# Nanobody Recognition of N-alpha-acetyltransferase 40

The target was N-alpha-acetyltransferase 40 from Schizosaccharomyces.

Target sequence: MTDKTKQKWNISDEAYLEKNGLTMEFFSLMENNALKECFALVKENMQCLYENSVLRWDEGEKWREMSMDTLRYVCLYSTERHELVGFMSFEETVEADLPCLYLYELQITMKMRRKGCGSWLMKQLLRIAERRQIPYVFLTVFGKNEQALKFYRQFHFSPHATSPQSKMFRSGKVVHPDYYILYTRV

Starting nanobody, numbered sequentially along the chain: QVQLVESGGGLVQAGGSLRLSCAASGYTFSRITMGWFRQAPGKEREGVAAMRLSSGSTLYADSVKGRFTISRDKGKNTVYLQMDSLKPEDTATYYCAAFIRVVGGGYAIQWGQGTQVTVSS

Predicted complex (target, then binder):
Amino acid sequence: MTDKTKQKWNISDEAYLEKNGLTMEFFSLMENNALKECFALVKENMQCLYENSVLRWDEGEKWREMSMDTLRYVCLYSTERHELVGFMSFEETVEADLPCLYLYELQITMKMRRKGCGSWLMKQLLRIAERRQIPYVFLTVFGKNEQALKFYRQFHFSPHATSPQSKMFRSGKVVHPDYYILYTRV
Amino acid sequence: QVQLVESGGGLVQAGGSLRLSCAASGYTFSRITMGWFRQAPGKEREGVAAMRLSSGSTLYADSVKGRFTISRDKGKNTVYLQMDSLKPEDTATYYCAAFIRVVGGGYAIQWGQGTQVTVSS
Repeated sequence: MTDKTKQKWNISDEAYLEKNGLTMEFFSLMENNALKECFALVKENMQCLYENSVLRWDEGEKWREMSMDTLRYVCLYSTERHELVGFMSFEETVEADLPCLYLYELQITMKMRRKGCGSWLMKQLLRIAERRQIPYVFLTVFGKNEQALKFYRQFHFSPHATSPQSKMFRSGKVVHPDYYILYTRV
Repeated sequence: QVQLVESGGGLVQAGGSLRLSCAASGYTFSRITMGWFRQAPGKEREGVAAMRLSSGSTLYADSVKGRFTISRDKGKNTVYLQMDSLKPEDTATYYCAAFIRVVGGGYAIQWGQGTQVTVSS
């Protein structure tokens, strides 16, 4: 492998970060202070959804979940204020006997939504999988979230055989399942 | 497709015990939460107990704390509900559920078909 391969992985999207005043940090083992920031963002974005569900929001349980040493984090910070604006977490695992990265969390502040942060993070996930020679990336998404489905299709995600299936009625109407298990080959 | 198969229901006298089991097949997901719900006739489905399979941590409804215990089989996506000191008000159809974490927020729920528990006085 040439130095171009390392350079490609390290700087391929630095223009996006510079244009948007962002700094990226990768954590193979999450640090306590950075985890506090990610936890606060999850709470801000998600707590209401949890409190309205059967699995109520439990800070201790969510913290333990986010603290698992199998999770890797990519965090985006504003350079000016050193303030977390988004992150993703993922783990290397096996799904349906396929070695993969599983996208666990993807959270972006309201301020930075629709500015390409989600696409940037997804590109980094795919590049991490490629560099580590991990052939697949998996995720789970609500079936009614048509915007997310369109987003993941741009990255060539499709339902895995283990996923619930859509139904087509005689009228031609397609009804989505409650969720899809999506995957893509890297 | 994920399938959830409940078993272990039946008729029992008040004060007795039953053990329910729920096996997940067709797909395993190490980071799911599995749980038990129940629905009595004319009432809404209510949560009874849940366990995060990754950590083993548990959650119980107040009405069953100290009487019911959720547990799992190591290396399998199978959970059990040990129900002790059963009361007539525990009579319900018991459903297994799997909670599948969704990217960007929330959980999707996969339901089992249910198993009947009847507690007679």

All structures and binding outcomes described here were computed predictions, not measurements.

## 1. S54W + V103A

Binder S54, in CDR2, had no steady partner; V103, in CDR3, lay against target L103 and made a backbone hydrogen bond to target T140. The predicted result was an improvement, and both substitutions were kept.

W54 covered target R64, E65 and M68, while A103 retained valine's contacts and added a backbone bond to target L106. Either the added surface or a closer backbone approach could have helped.

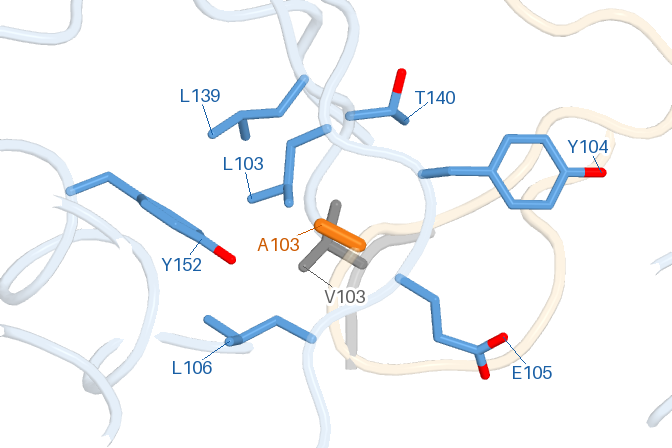
V103A near target L103, L106 and T140, with the old side chain gray, the new orange and target residues blue. Each close-up shows one of several predicted models, with close polar atoms joined by dashes; the text goes by what most predictions agree on, which may be fewer bonds.

## 2. I100Y + Y107P

In CDR3, I100 rested on target T140 and Y179, while Y107 met target Y50 and hydrogen-bonded to target E65. The variant was predicted to bind far less readily than the best design so far and was discarded.

No reliable pose emerged. Proline may have distorted the loop, or tyrosine overfilled the isoleucine's site.

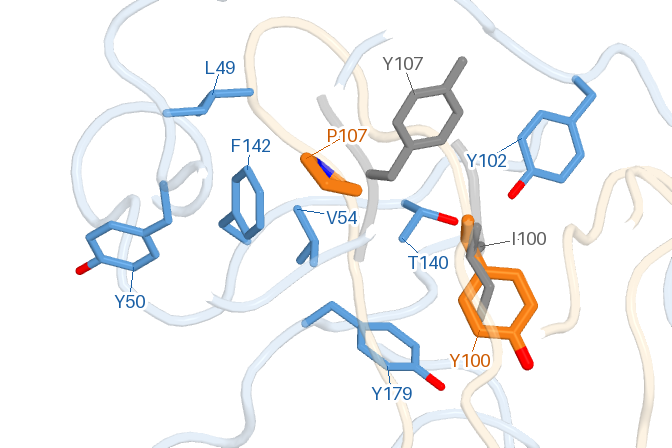
I100Y and Y107P near target Y50, T140 and Y179.

## 3. Y27H + S57P + G106Y

Binder Y27 (CDR1) grazed target A96 and D97; S57 (CDR2), target E61 and R64; and G106 (CDR3), target M46, L49, Y50 and F142. The variant was expected to bind much less tightly and was dropped.

The pose shifted: Y106 reached target L55 and E65, H27 and P57 lacked steady partners, and binder V2 lost its backbone bond to target T162. The ring possibly did not fit the glycine's site.

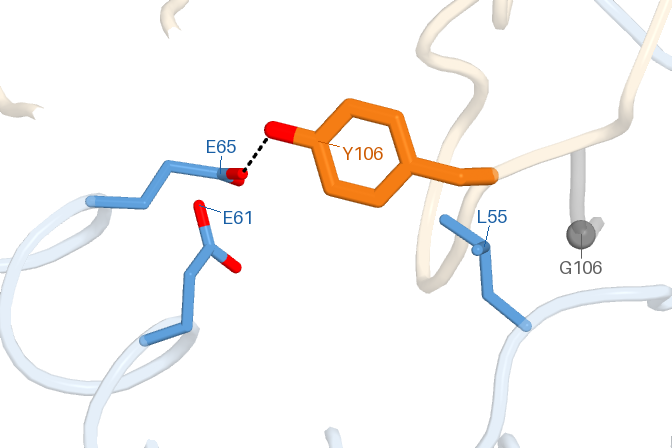
G106Y near target L55, E61 and E65, with the old binder laid onto the new pose.

## 4. G104V + G105R

In CDR3, G104 brushed target L106, Q107 and Y152, and G105 brushed target L49, E105, Q107 and F142. Modelled binding was far weaker, leaving the best design so far unchanged.

The binder could not be placed confidently. A branched valine or long arginine may have disrupted a compact turn.

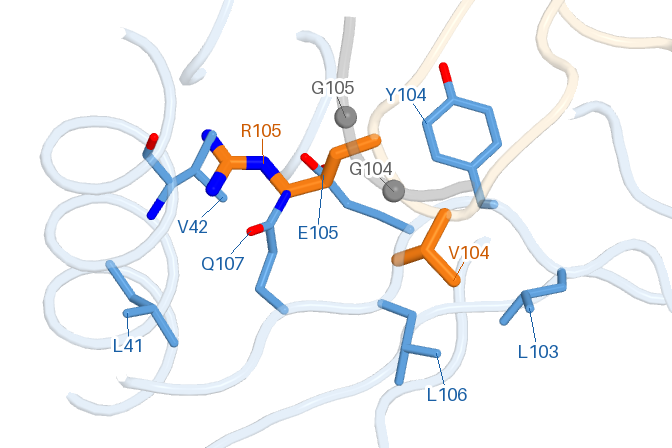
G104V and G105R, laid onto the earlier pose, near target E105, L106 and Q107.

## 5. F99T + G105A

CDR3 residue F99 lay against target V54 and L55, while G105 made the light contacts just described. The prediction was a large setback, and neither substitution survived.

Again there was no dependable pose. Losing the aromatic ring may have cost hydrophobic packing, or binder position 105 may not accommodate even a methyl group.

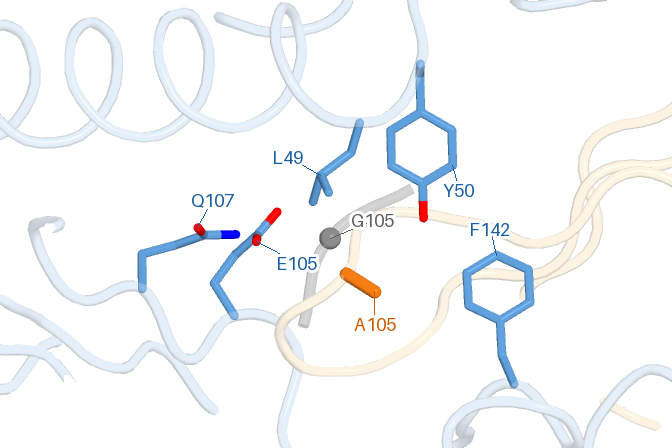
G105A near target L49, E105, Q107 and F142.

## 6. R101N + G106Q

In CDR3, R101 formed salt bridges with target E65 and E105 and leaned on target Y104, close to the target's like-charged K62; G106 had only glancing contacts. The binder was predicted to engage less readily, so both were rejected.

N101 hydrogen-bonded to target Y102 and Y104, and Q106 settled against target M46, L49 and F142. These gains apparently did not repay the lost salt bridges.

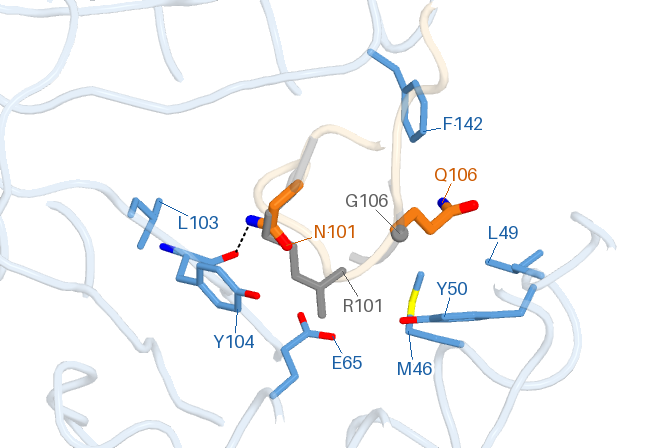
R101N and G106Q near target M46, E65, Y104 and F142.

## 7. S57D + G106H + Y107M

Binder S57 and G106 touched the target lightly, whereas Y107 engaged target Y50 and E65. Much looser binding was predicted, and the variant was set aside.

In a shifted pose, H106 bonded to target E65, M107 moved to target F142, D178 and Y179, and D57 grazed target R64. As in variant 3, a ring at 106 may have displaced the loop.

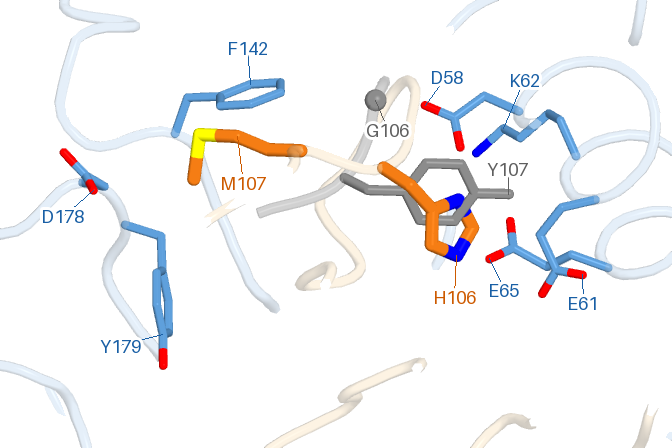
G106H and Y107M near target E65, F142, D178 and Y179.

## 8. G104P + G106Y + Y107Q

These substitutions replaced two lightly contacting CDR3 glycines and the tyrosine beside target Y50 and E65. Computed binding was far weaker, and none was retained.

Without a credible pose, contacts could not explain the result, though replacing two glycines plausibly restricted the loop's shape.

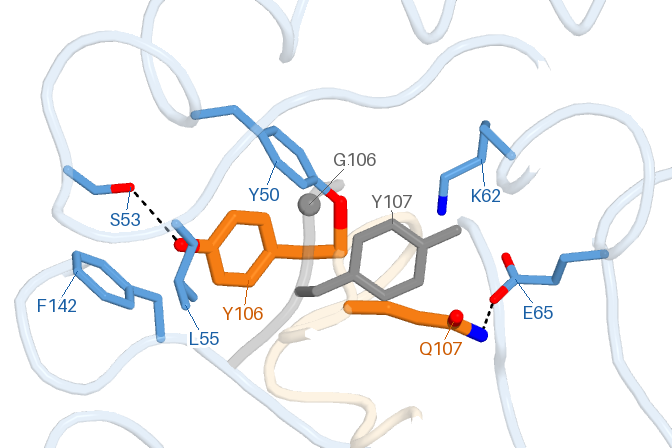
G106Y and Y107Q near target Y50, L55 and E65.

## 9. Y27K + R52K

Binder Y27 skimmed target A96 and D97, while R52, in CDR2, lay against target E61 in a salt bridge. This was a large predicted setback and was not carried forward.

K27 paired with target D97 and K52 with target E65, but the backbone bond to target T162 and binder W54's packing against target R64 disappeared. The new ion pairs seemingly could not compensate.

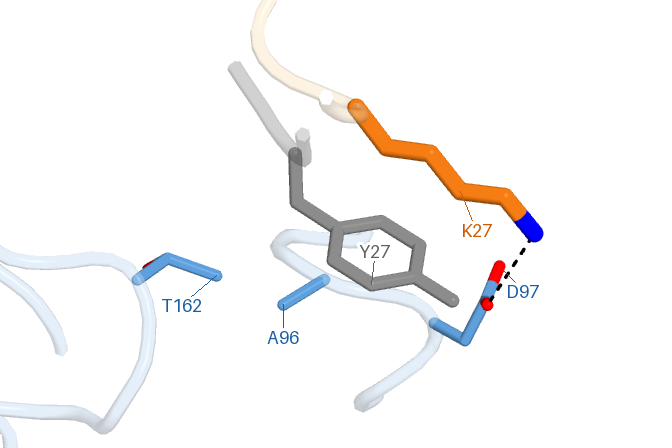
Y27K near target A96, D97 and T162.

## 10. T28G + R52K + F99W

T28, in CDR1, grazed target E95; binder R52 paired with target E61, and binder F99 covered target V54 and L55. The variant was predicted to bind less readily and was dropped.

K52 preserved the salt bridge and G28 made only faint contacts, while W99 packed against target L55 alone. The larger ring perhaps fitted this hydrophobic patch less well.

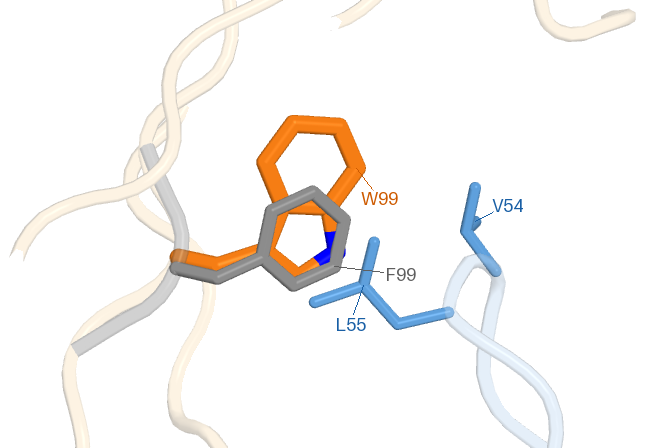
F99W beside target V54 and L55.

## 11. R52Y + W54V + G104Q

Binder R52 paired with target E61; W54 covered target R64, E65 and M68; G104 brushed target L106, Q107 and Y152. The variant was expected to bind more tightly and became the best design so far.

Y52 spanned target L55 and E61, and binder V54 retained target M68. Q104 nestled against target A148 and Y152, hydrogen-bonding to the latter. Flexible, polar glutamine may suit this space better than valine or proline, though the substitutions shared the credit.

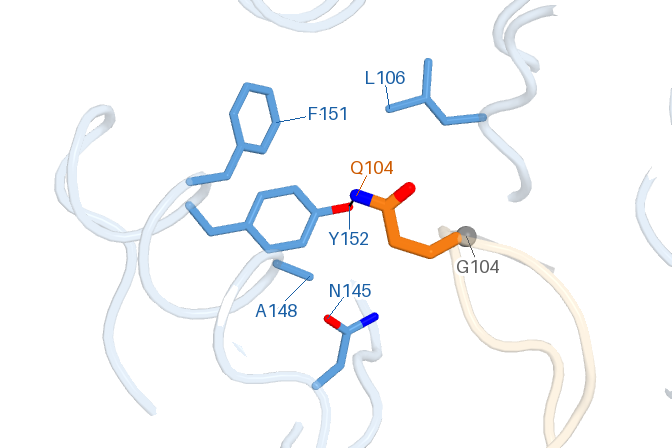
G104Q near target L106, A148 and Y152.

## 12. V54L + S55Q + S57M

In CDR2, V54 touched target M68, and both serines now hydrogen-bonded to target E61. Modelled binding was weaker than in the best design so far, which stood.

L54 still met target M68 and Q55 reached target R64, but neither Q55 nor M57 bonded to target E61. Losing the hydroxyls around that carboxylate was the likely cost.

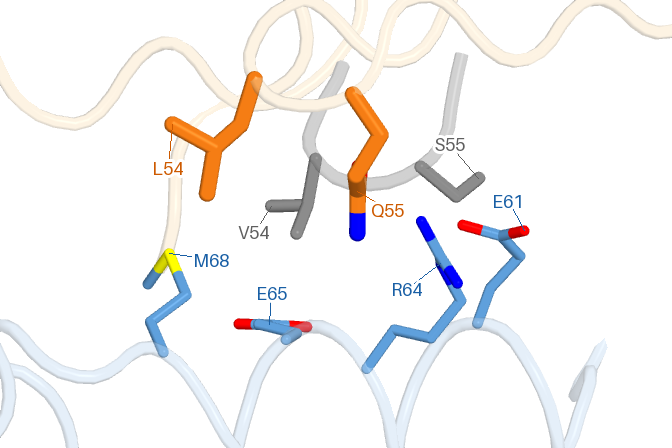
V54L and S55Q near target E61, R64 and M68.

## 13. Y52R + Q104G

These reversions removed binder Y52 from target L55 and E61, and binder Q104 from target A148 and Y152. The prediction was a setback, so tyrosine and glutamine stayed.

R52 packed only against target E61, and G104 made faint contacts. This supported the value of the Y52 and Q104 pair without separating their contributions.

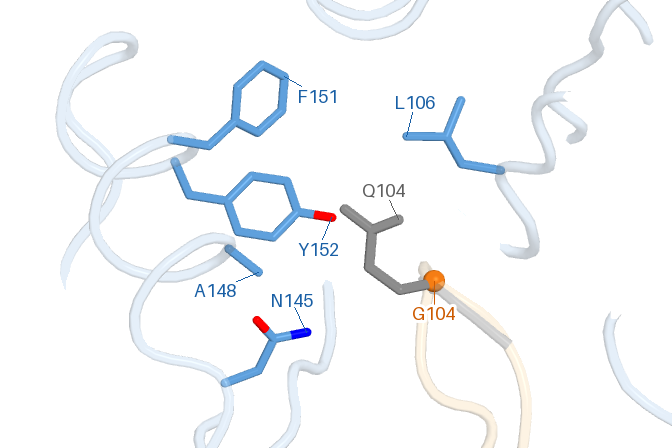
Q104G near target L106, A148 and Y152.

## 14. I32D + L53G

I32, in CDR1, rested on target E65; L53, in CDR2, had no steady partner. The variant was predicted to bind more readily and became the best design so far.

Neither new residue steadily touched the target. However, binder Y27 gained packing and a hydrogen bond with target Y102, and binder T28 bonded to target E95, suggesting an indirect benefit through CDR1's placement.

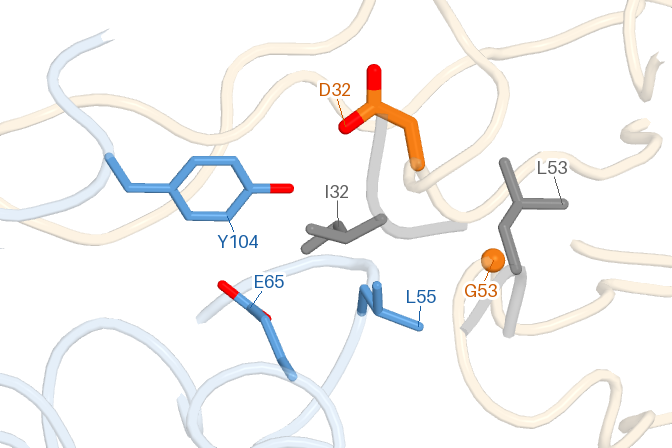
I32D and L53G with target L55, E65 and Y104.

## 15. G26E + R31S + S55N

In CDR1, G26 grazed target T162, while R31 touched the target's M68, hydrogen-bonded to its T70 and paired with its E91. Binder S55 bonded to target E61. Much less tight binding was expected, and the variant was discarded.

N55 kept that bond and added target R64, but E26 and S31 had no steady contacts, and binder Y27 lost its bond to target Y102. CDR1 had probably lost an anchor.

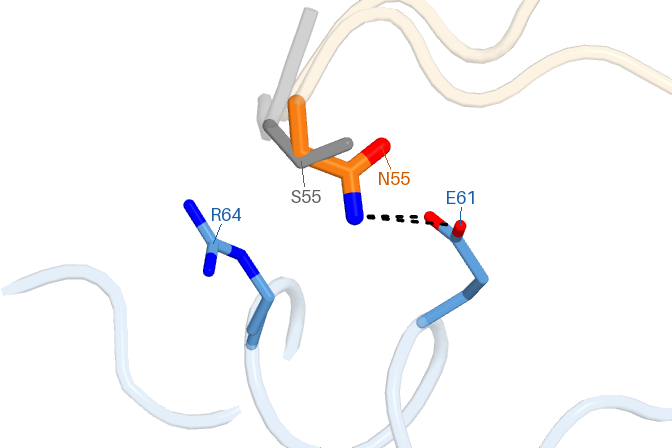
S55N beside target E61 and R64.

## 16. Y27D + S57L

Binder Y27 now lay against target E95, Y102 and I181, and binder S57 bonded to target E61. Computed binding was weaker, and neither substitution was kept.

D27 put a negative charge near target E95, binder T28 lost its bonds to that glutamate, and L57 merely brushed target R64. Repulsion and lost hydrogen bonds plausibly both contributed.

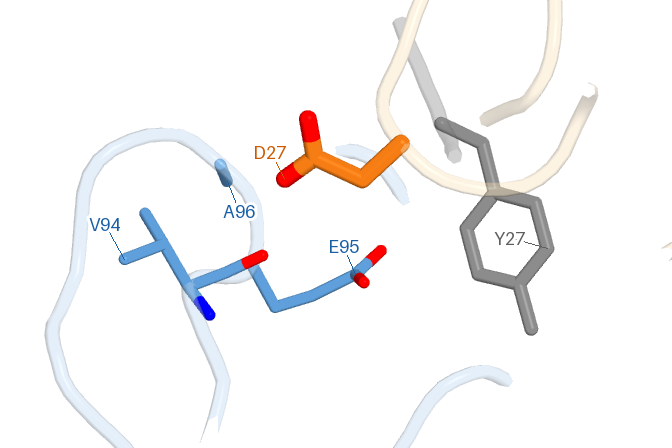
Y27D near target V94, E95 and A96, with the old binder laid onto the new pose.

## 17. R31T + Y107I + I109E

Binder R31 engaged target M68, T70 and E91. In CDR3, Y107 covered target Y50 and L55, and I109 met target V54. The variant was a predicted setback and was rejected.

T31 retained only target M68, I107 skimmed target S53 and F142, and E109 hydrogen-bonded to target S53. Binder R101 also lost its salt bridge to target E105. The new bond probably could not replace the lost packing and ion pairs.

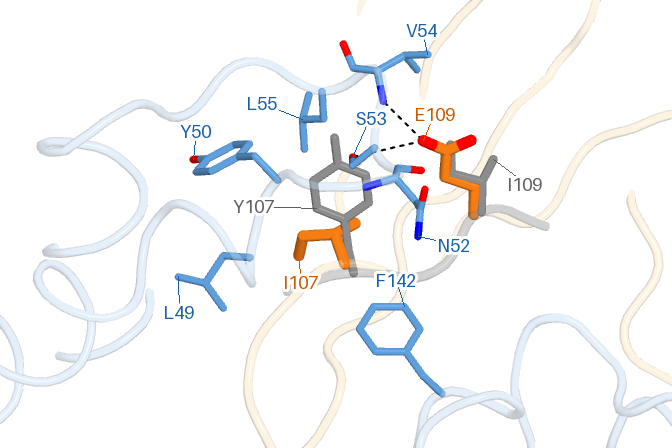
Y107I and I109E near target Y50, S53, V54 and L55.

## What the predictions favored

Variant 14 was the overall best, predicted to bind far better than the start, with a confidently modelled interface. It carried I32D + R52Y + L53G + S54V + V103A + G104Q.

Final sequence: QVQLVESGGGLVQAGGSLRLSCAASGYTFSRDTMGWFRQAPGKEREGVAAMYGVSGSTLYADSVKGRFTISRDKGKNTVYLQMDSLKPEDTATYYCAAFIRVAQGGYAIQWGQGTQVTVSS

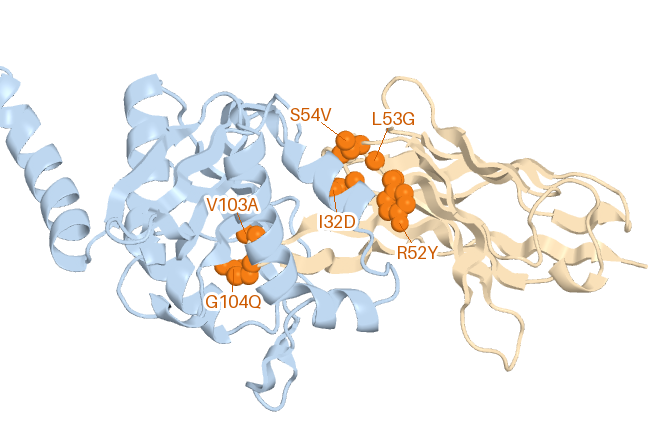
The final complex, with the target pale blue, the binder pale orange and side chains differing from the start as orange spheres.

In CDR3, the predictions favored hydrophobic F99, Y107 and I109 around target Y50, V54 and L55, with I100 and V102 against target T140. They also favored arginine at 101 for target E65 and E105, a small, backbone-bonded A103, and glutamine at 104 reaching target Y152.

In CDR1 and CDR2, they favored aromatic Y27 and Y52, positive R31 facing target E91, a nonpolar residue at 54 against target M68, and small hydroxyl side chains at 55 and 57 for target E61.

Because substitutions always came in groups, individual preferences remained inferences. The predictions argued against enlarging binder G105 or G106, replacing F99 or Y107, removing the charge of R31 or R101, and placing an acid beside target E95.